# Side-chain swaps in a nanobody against a bacterial variant SH3 domain protein

The target is a bacterial variant SH3 domain protein: MKTWKAITSHTTAYKNPIQLSKGEIVKLGNLAPEENWKDWIWAENDNQLGGWVPVQIIENLEDGKQALILENYSAKELDITKDELVIKIKSLNGWSWVRKISNNDEGWLPDEVLEIDINI

The starting nanobody, numbered sequentially along its chain, is: QVQLVETGGGLVQPGGSLRLSCTASGFTEGYYTSNWVRQAPGKGLEWLSSISDFPGSTLYADSVKGRFTISRDNAKNTLYLQMNSLQPDDTAVYFCAKALFSLAGEYEWYWGQGTQVTVSS

In silico complex, binder last:
């Protein structure tokens, strides 16, 4: 089991992340234009709540405006302070879904916030 | 209160060079891209270049590739645009802009006041 350490703090500006269930149909927006956010696409649920979604977990429908969600997903980012320890659960497109060791809280962090903890 | 302040504009002859600077202050933590955007007389905004907070990936519009170089000095909270081989059609007001990216939110854009660049013989 590899443990990772935050090398800087991360705080999200937004507290209402989109939640999506496998099998849900979403409206698509544009791909994120920046290299570090490559392969993230804007998606909106039926309540017009939006968020960025990895392209790997969607299947575009024929109309080119909607997609099928292939797995449960949350756009939640994890608030973390420097030196806190996490376990990486999965990584996509420059971001990792992680779990804090201290309290089991989970969410996305950019990969550049983390380095492997050499003391474990 | 966020603030972006551009400097380094001015008059330059065709073929000349200028270096623009943009100093940022008051920004909260988050993922930002830093951007240069220009507006030529009578025209709309044209995005030119961006650099991400980390790892520093850069992008350029085709119209400026090979002539302009974006860079930054994080210790000084300063963004740069080195502009070489300037031509009269590069005449514009040049803006520094930062965009906040969050998985749960749309982009938020913050703009400087702009600095005038004039390329004329």
């Amino acid at each position: 089991m590899k443990t990772w350490k935050a090398i800087t703090s991360h705080t999200t500006a937004y507290k209402n992340p989109i939640q999506l269930s496998k099998g849900e149909i979403v409206k698509l927006g544009n791909l994120a234009p920046e290299e570090n956010w490559k392969d993230w696409i804007w998606a909106e649920n039926d309540n017009q709540l939006g968020g960025w979604v990895p392209v790997q977990i969607i299947e575009n429908l024929e109309d080119g405006k909607q997609a099928l969600i292939l797995e449960n997903y949350s756009a939640k980012e994890l608030d973390i302070t420097k030196d806190e320890l996490v376990i990486k659960i999965k990584s996509l497109n420059g971001w990792s879904w992680v779990r804090k060791i201290s309290n089991n809280d989970e969410g996305w962090l950019p990969d550049e916030v983390l380095e492997i903890d050499i003391n474990i | 209160q966020v603030q972006l302040v551009e400097t380094g504009g001015g008059l330059v002859q065709p073929g000349g060079s200028l270096r623009l600077s943009c100093t940022a202050s008051g920004f909260t933590e988050g993922y930002y891209t830093s951007n240069w955007v220009r507006q030529a007389p009578g025209k709309g905004l044209e995005w030119l270049s961006s650099i991400s907070d980390f790892p520093g990936s850069t992008l350029y519009a085709d119209s400026v590739k090979g002539r302009f170089t974006i860079s930054r000095d994080n210790a000084k909270n300063t963004l740069y645009l080195q502009m070489n081989s300037l031509q009269p059609d590069d005449t514009a007001v040049y803006f520094c802009a930062k965009a906040l990216f969050s998985l749960a939110g749309e982009y938020e854009w913050y703009w400087g006041q702009g600095t005038q660049v004039t390329v004329s013989s």

All structures and binding effects described here are computed predictions, not measurements.

## Ala104 to Tyr

The model predicts impaired binding for Ala104 to Tyr in the binder's CDR3. Neither the start nor the mutant is placed reliably on the target, so contacts cannot explain the difference. The start remains the running best.

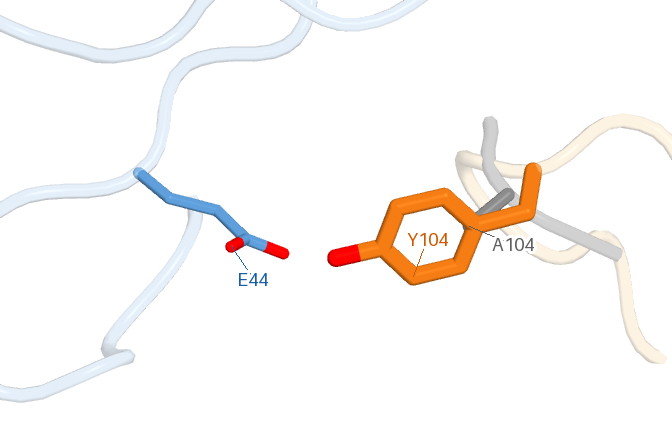
Ala104 to Tyr is overlaid near target Glu44, with the old side chain gray, the new one orange and the target blue. In every panel, a dashed line is a polar contact in that particular model; the text follows the consensus of the predictions, so the two can differ.

## Thr33 to Trp

If Thr33 to Trp in CDR1 is tested, it is expected to come out ahead of the running best. The nanobody now adopts a defined position, with Trp33 against target Asn36. The broad indole ring plausibly offers packing surface that threonine lacks. This swap is carried forward.

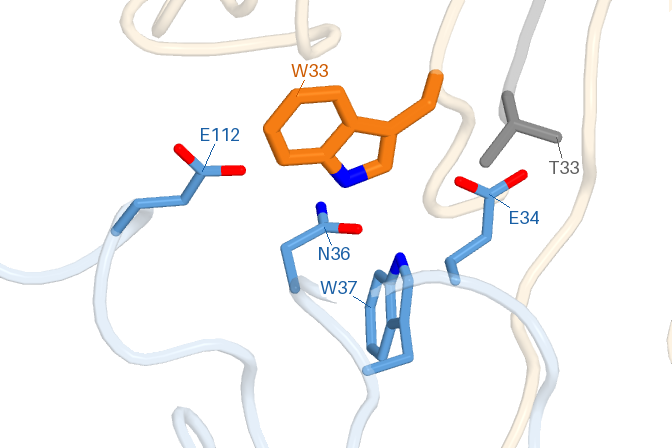
Thr33 to Trp is shown with target Glu34, Asn36, Trp37 and Glu112.

## Tyr31 to Ile

On this prediction, Tyr31 to Ile in CDR1 would make binding weaker. Tyr31 lies against target Trp95, Pro110 and Glu112 and hydrogen bonds to that glutamate, while the mutant's placement is uncertain. Isoleucine has neither a ring nor a hydroxyl, and either loss may matter.

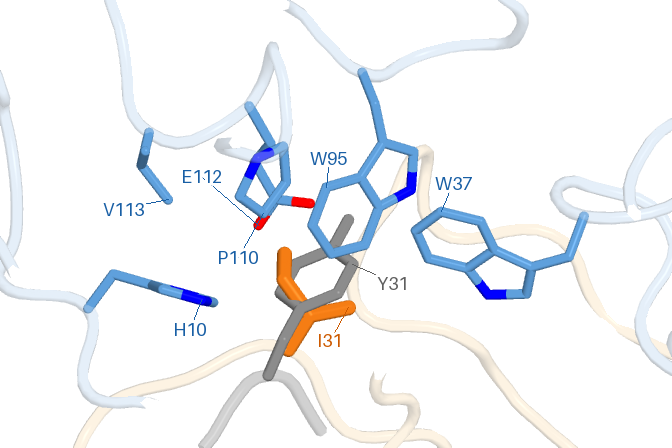
Tyr31 to Ile is shown with target Trp95, Pro110 and Glu112.

## Ser102 to Trp

Consider Ser102 to Trp in CDR3, which greatly worsens predicted binding. Ser102 touches target Tyr14 and hydrogen bonds to target Glu77. The mutant has no dependable binding geometry, possibly because an indole is too large for the space serine occupies.

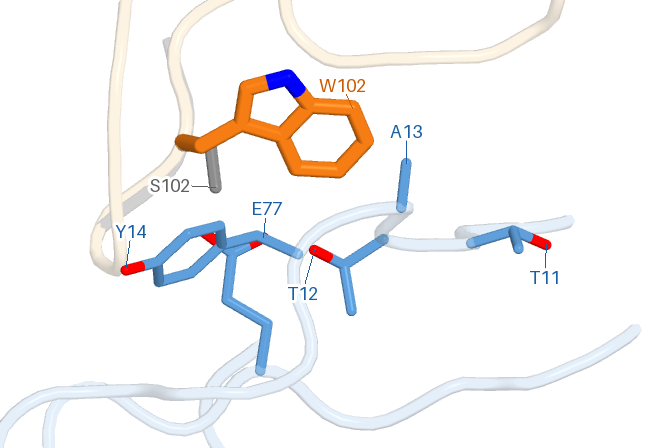
Ser102 to Trp is shown with target Ala13, Tyr14 and Glu77.

## Leu100 to Asn and Leu103 to Val

Upon swapping Leu100 to Asn and Leu103 to Val in CDR3, the complex is predicted to form far less readily. Leu100 rests on target Ala13 and Tyr14. Leu103 nestles among target Trp40, Ala75, Glu77, Trp95 and Trp108, and its backbone hydrogen bonds to target Trp52 and Glu77.

The mutant cannot be positioned with confidence. A polar amide at 100 and a shorter side chain at 103 could each sacrifice hydrophobic packing, but their effects cannot be separated.

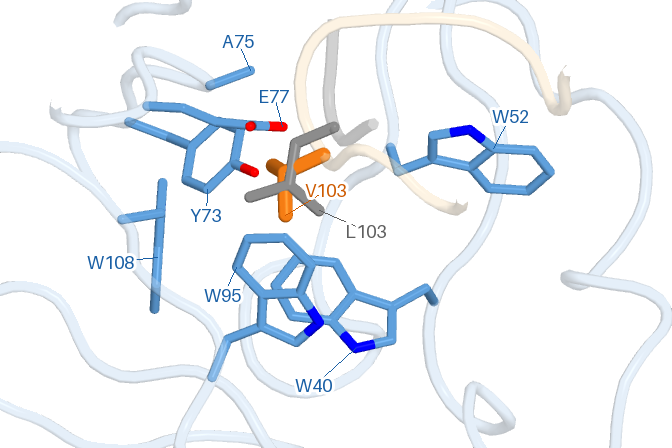
Leu103 to Val is shown with target Trp40, Ala75, Glu77, Trp95 and Trp108.

## Pro55 to Trp

If we introduce Pro55 to Trp in CDR2, we expect much looser binding. Pro55 sits against target Glu112, whereas the mutant has no well-defined interface. The added bulk may crowd the loop where it meets the target.

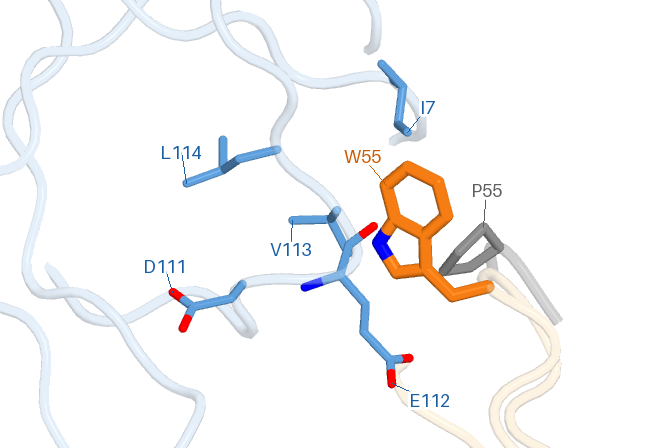
Pro55 to Trp is shown with target Ile7, Glu112 and Val113.

## Glu106 to Phe

Model output for Glu106 to Phe in CDR3 indicates impaired binding. Glu106 leans on target Trp42, and the mutant's contacts are uncertain. A neighboring tryptophan might seem to invite ring stacking, but this position may lack the room or orientation for it.

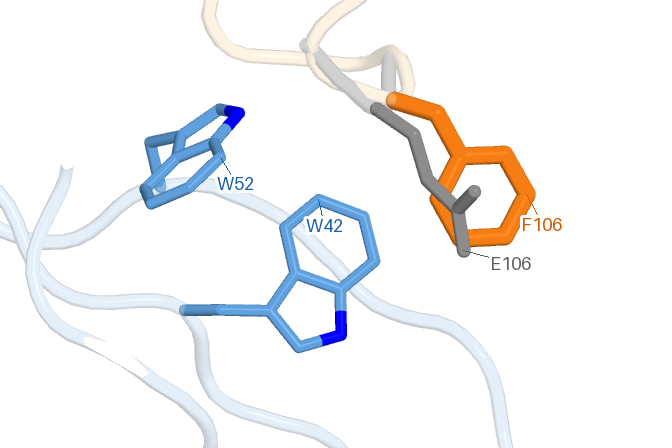
Glu106 to Phe is shown with target Trp42 and Trp52.

## Gly30 to Tyr

Gly30 to Tyr in CDR1 is expected to come out behind the running best. Gly30 only grazes target Thr11, and the mutant is not reliably placed. That slight contact explains little, although the loop may need glycine's small size or backbone freedom.

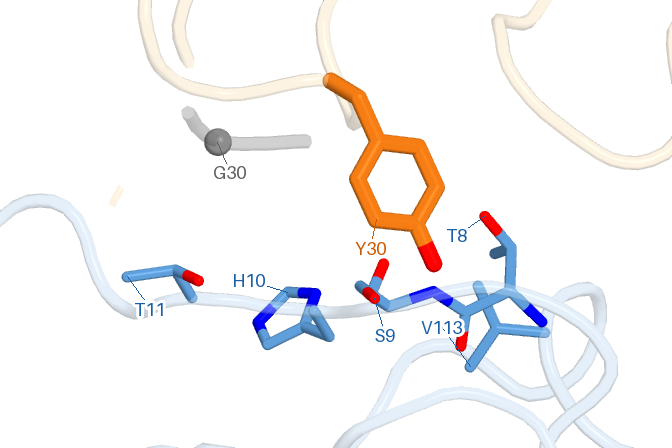
Gly30 to Tyr is overlaid on the earlier complex near target Ser9, His10 and Thr11.

## Glu29 to Leu

On this prediction, Glu29 to Leu in CDR1 would weaken binding. Glu29 contacts target Thr11 and hydrogen bonds to it, whereas leucine merely brushes it. Elsewhere, binder Phe54 gains contact with target Glu112, and binder Ala104 with target Tyr14. These additions apparently do not offset the lost polar interaction.

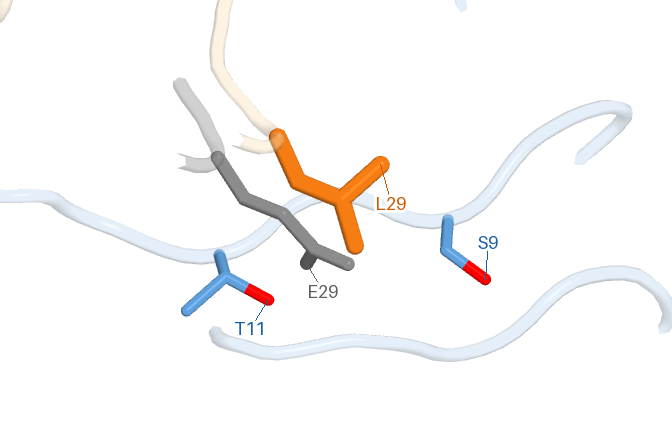
Glu29 to Leu is shown with target Ser9 and Thr11.

## Tyr31 to Asn

Consider Tyr31 to Asn, which worsens modelled binding. No trustworthy arrangement replaces the tyrosine's contacts with target Trp95, Pro110 and Glu112. Both polar asparagine and hydrophobic isoleucine fall short, suggesting that the site favors tyrosine's combination of reach, flat surface and hydrogen bonding.

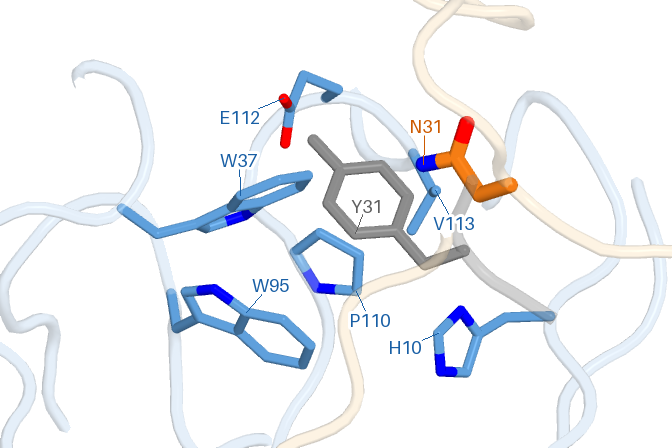
Tyr31 to Asn is shown with target Trp95, Pro110 and Glu112.

## Tyr107 to Ile

Upon swapping Tyr107 to Ile in CDR3, the complex is predicted to form more readily. Tyr107 contacts target Pro33, Glu34 and Trp52, with a hydrogen bond to Glu34. Ile107 instead lies against target Trp37 and Trp52. Binder Phe101 gains contact with target Glu34, while binder Ser102 loses its hydrogen bond to target Glu77.

Fitting a branched hydrophobic side chain against the tryptophans seems to outweigh the lost hydrogen bonds. Ile107 joins Trp33 in the running best.

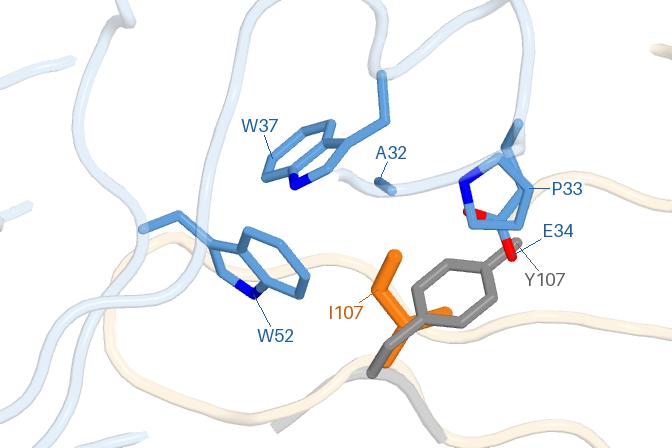
Tyr107 to Ile is shown with target Pro33, Glu34, Trp37 and Trp52.

## Pro55 to Ser

If we introduce Pro55 to Ser, predicted binding stays about level. Serine keeps proline's contact with target Glu112 and adds a hydrogen bond, but binder Ser57 loses its own bond to that glutamate. Binder Phe54 also trades target Ile7 for Val113. These exchanges may cancel, and the running best keeps Pro55.

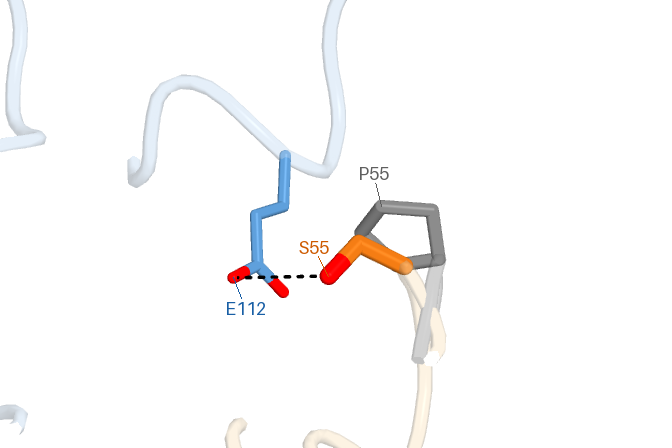
Pro55 to Ser is overlaid on the new complex beside target Glu112.

## Ser102 to Arg and Glu106 to Pro

The model predicts impaired binding for Ser102 to Arg combined with Glu106 to Pro. Arg102 retains serine's contact with target Tyr14. Pro106 only skims target Tyr14, Trp42 and Trp52, where Glu106 rests against Trp42.

Binder Trp33 gains target Trp37, and binder Phe101 exchanges target Glu34 for Trp52 and Trp95. Binder Ser57 loses its hydrogen bond to target Glu112, and binder Leu59 leaves target Asn36. Arginine's bulk, proline's backbone constraint or both could drive this rearrangement.

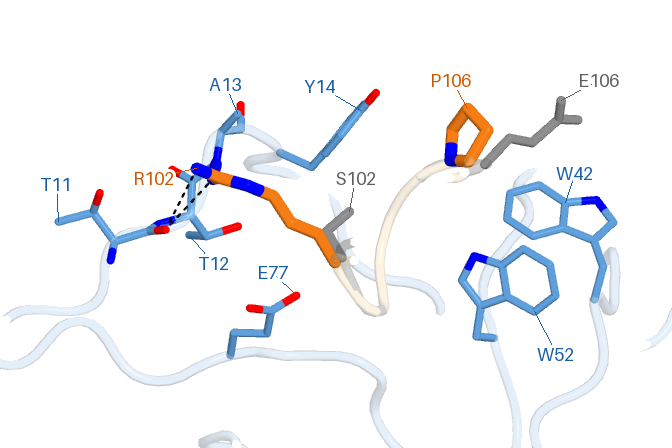
Ser102 to Arg and Glu106 to Pro are shown with target Tyr14, Trp42, Trp52 and Glu77.

## Ser102 to Asp

If Ser102 to Asp is tested, it is expected to fall far behind the running best. Serine touches target Tyr14, while the mutant's position is unresolved. A carboxylate could be repelled by nearby target Glu77. Together with the tryptophan result, this suggests a preference for a small, neutral side chain.

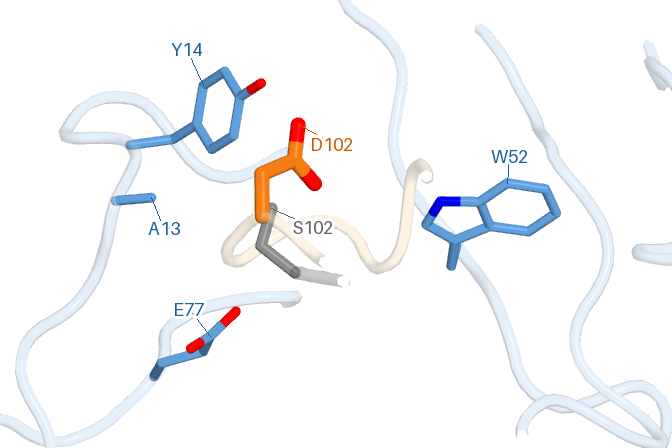
Ser102 to Asp is overlaid on the earlier complex near target Tyr14 and Glu77.

## Phe54 to Ile and Gly105 to Ser

On this prediction, Phe54 to Ile in CDR2 with Gly105 to Ser in CDR3 would make binding stronger. Phe54 contacts target Ile7 and Thr8, whereas Ile54 meets target Thr8, Glu112 and Val113. Ser105 preserves glycine's backbone hydrogen bond to target Trp52 and adds contact with target Tyr14. Binder Ser102 regains its hydrogen bond to target Glu77.

A closer fit in either loop could account for the gain, since neither swap is tested alone. Both are carried forward.

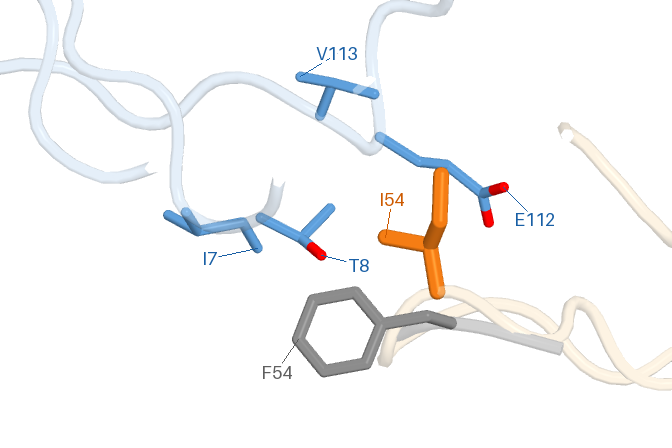
Phe54 to Ile is shown with target Ile7, Thr8, Glu112 and Val113.

## The overall best design and the target's preferences

The overall best combines Thr33 to Trp, Phe54 to Ile, Gly105 to Ser and Tyr107 to Ile. It is predicted to bind far better than the start, with moderate confidence in the modelled interface.

Its sequence is: QVQLVETGGGLVQPGGSLRLSCTASGFTEGYYWSNWVRQAPGKGLEWLSSISDIPGSTLYADSVKGRFTISRDNAKNTLYLQMNSLQPDDTAVYFCAKALFSLASEIEWYWGQGTQVTVSS

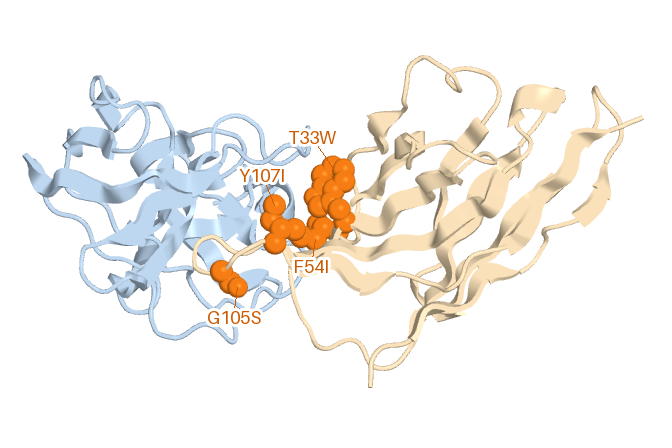
The final complex shows the target in pale blue, the binder in pale orange and side chains that differ from the start as orange spheres.

The predictions favor an interface built around hydrophobic CDR3 residues on the target's tryptophan-rich surface. Binder Leu103 sits among target Trp37, Trp40, Trp95 and Trp108, with binder Phe101 and Ile107 also covering Trp37. Backbone hydrogen bonds from binder positions 103 and 105 tie the loop to target Trp52, and small side chains at binder positions 102, 104 and 105 fit against target Tyr14.

Around this core, the models prefer aromatic Tyr31 and Trp33 in the binder, glutamate at 29 and 106, glycine at 30, and compact proline or serine at 55. Ile54 and Ser105 are supported only as a pair. Binder Tyr31, Ser52 and Ser57 supply hydrogen bonds to target Glu112.

The predictions argue against large aromatic residues at binder positions 30, 55, 102, 104 and 106, a negative charge at 102, removing the ring at 31, and replacing Leu100 and Leu103 together with asparagine and valine.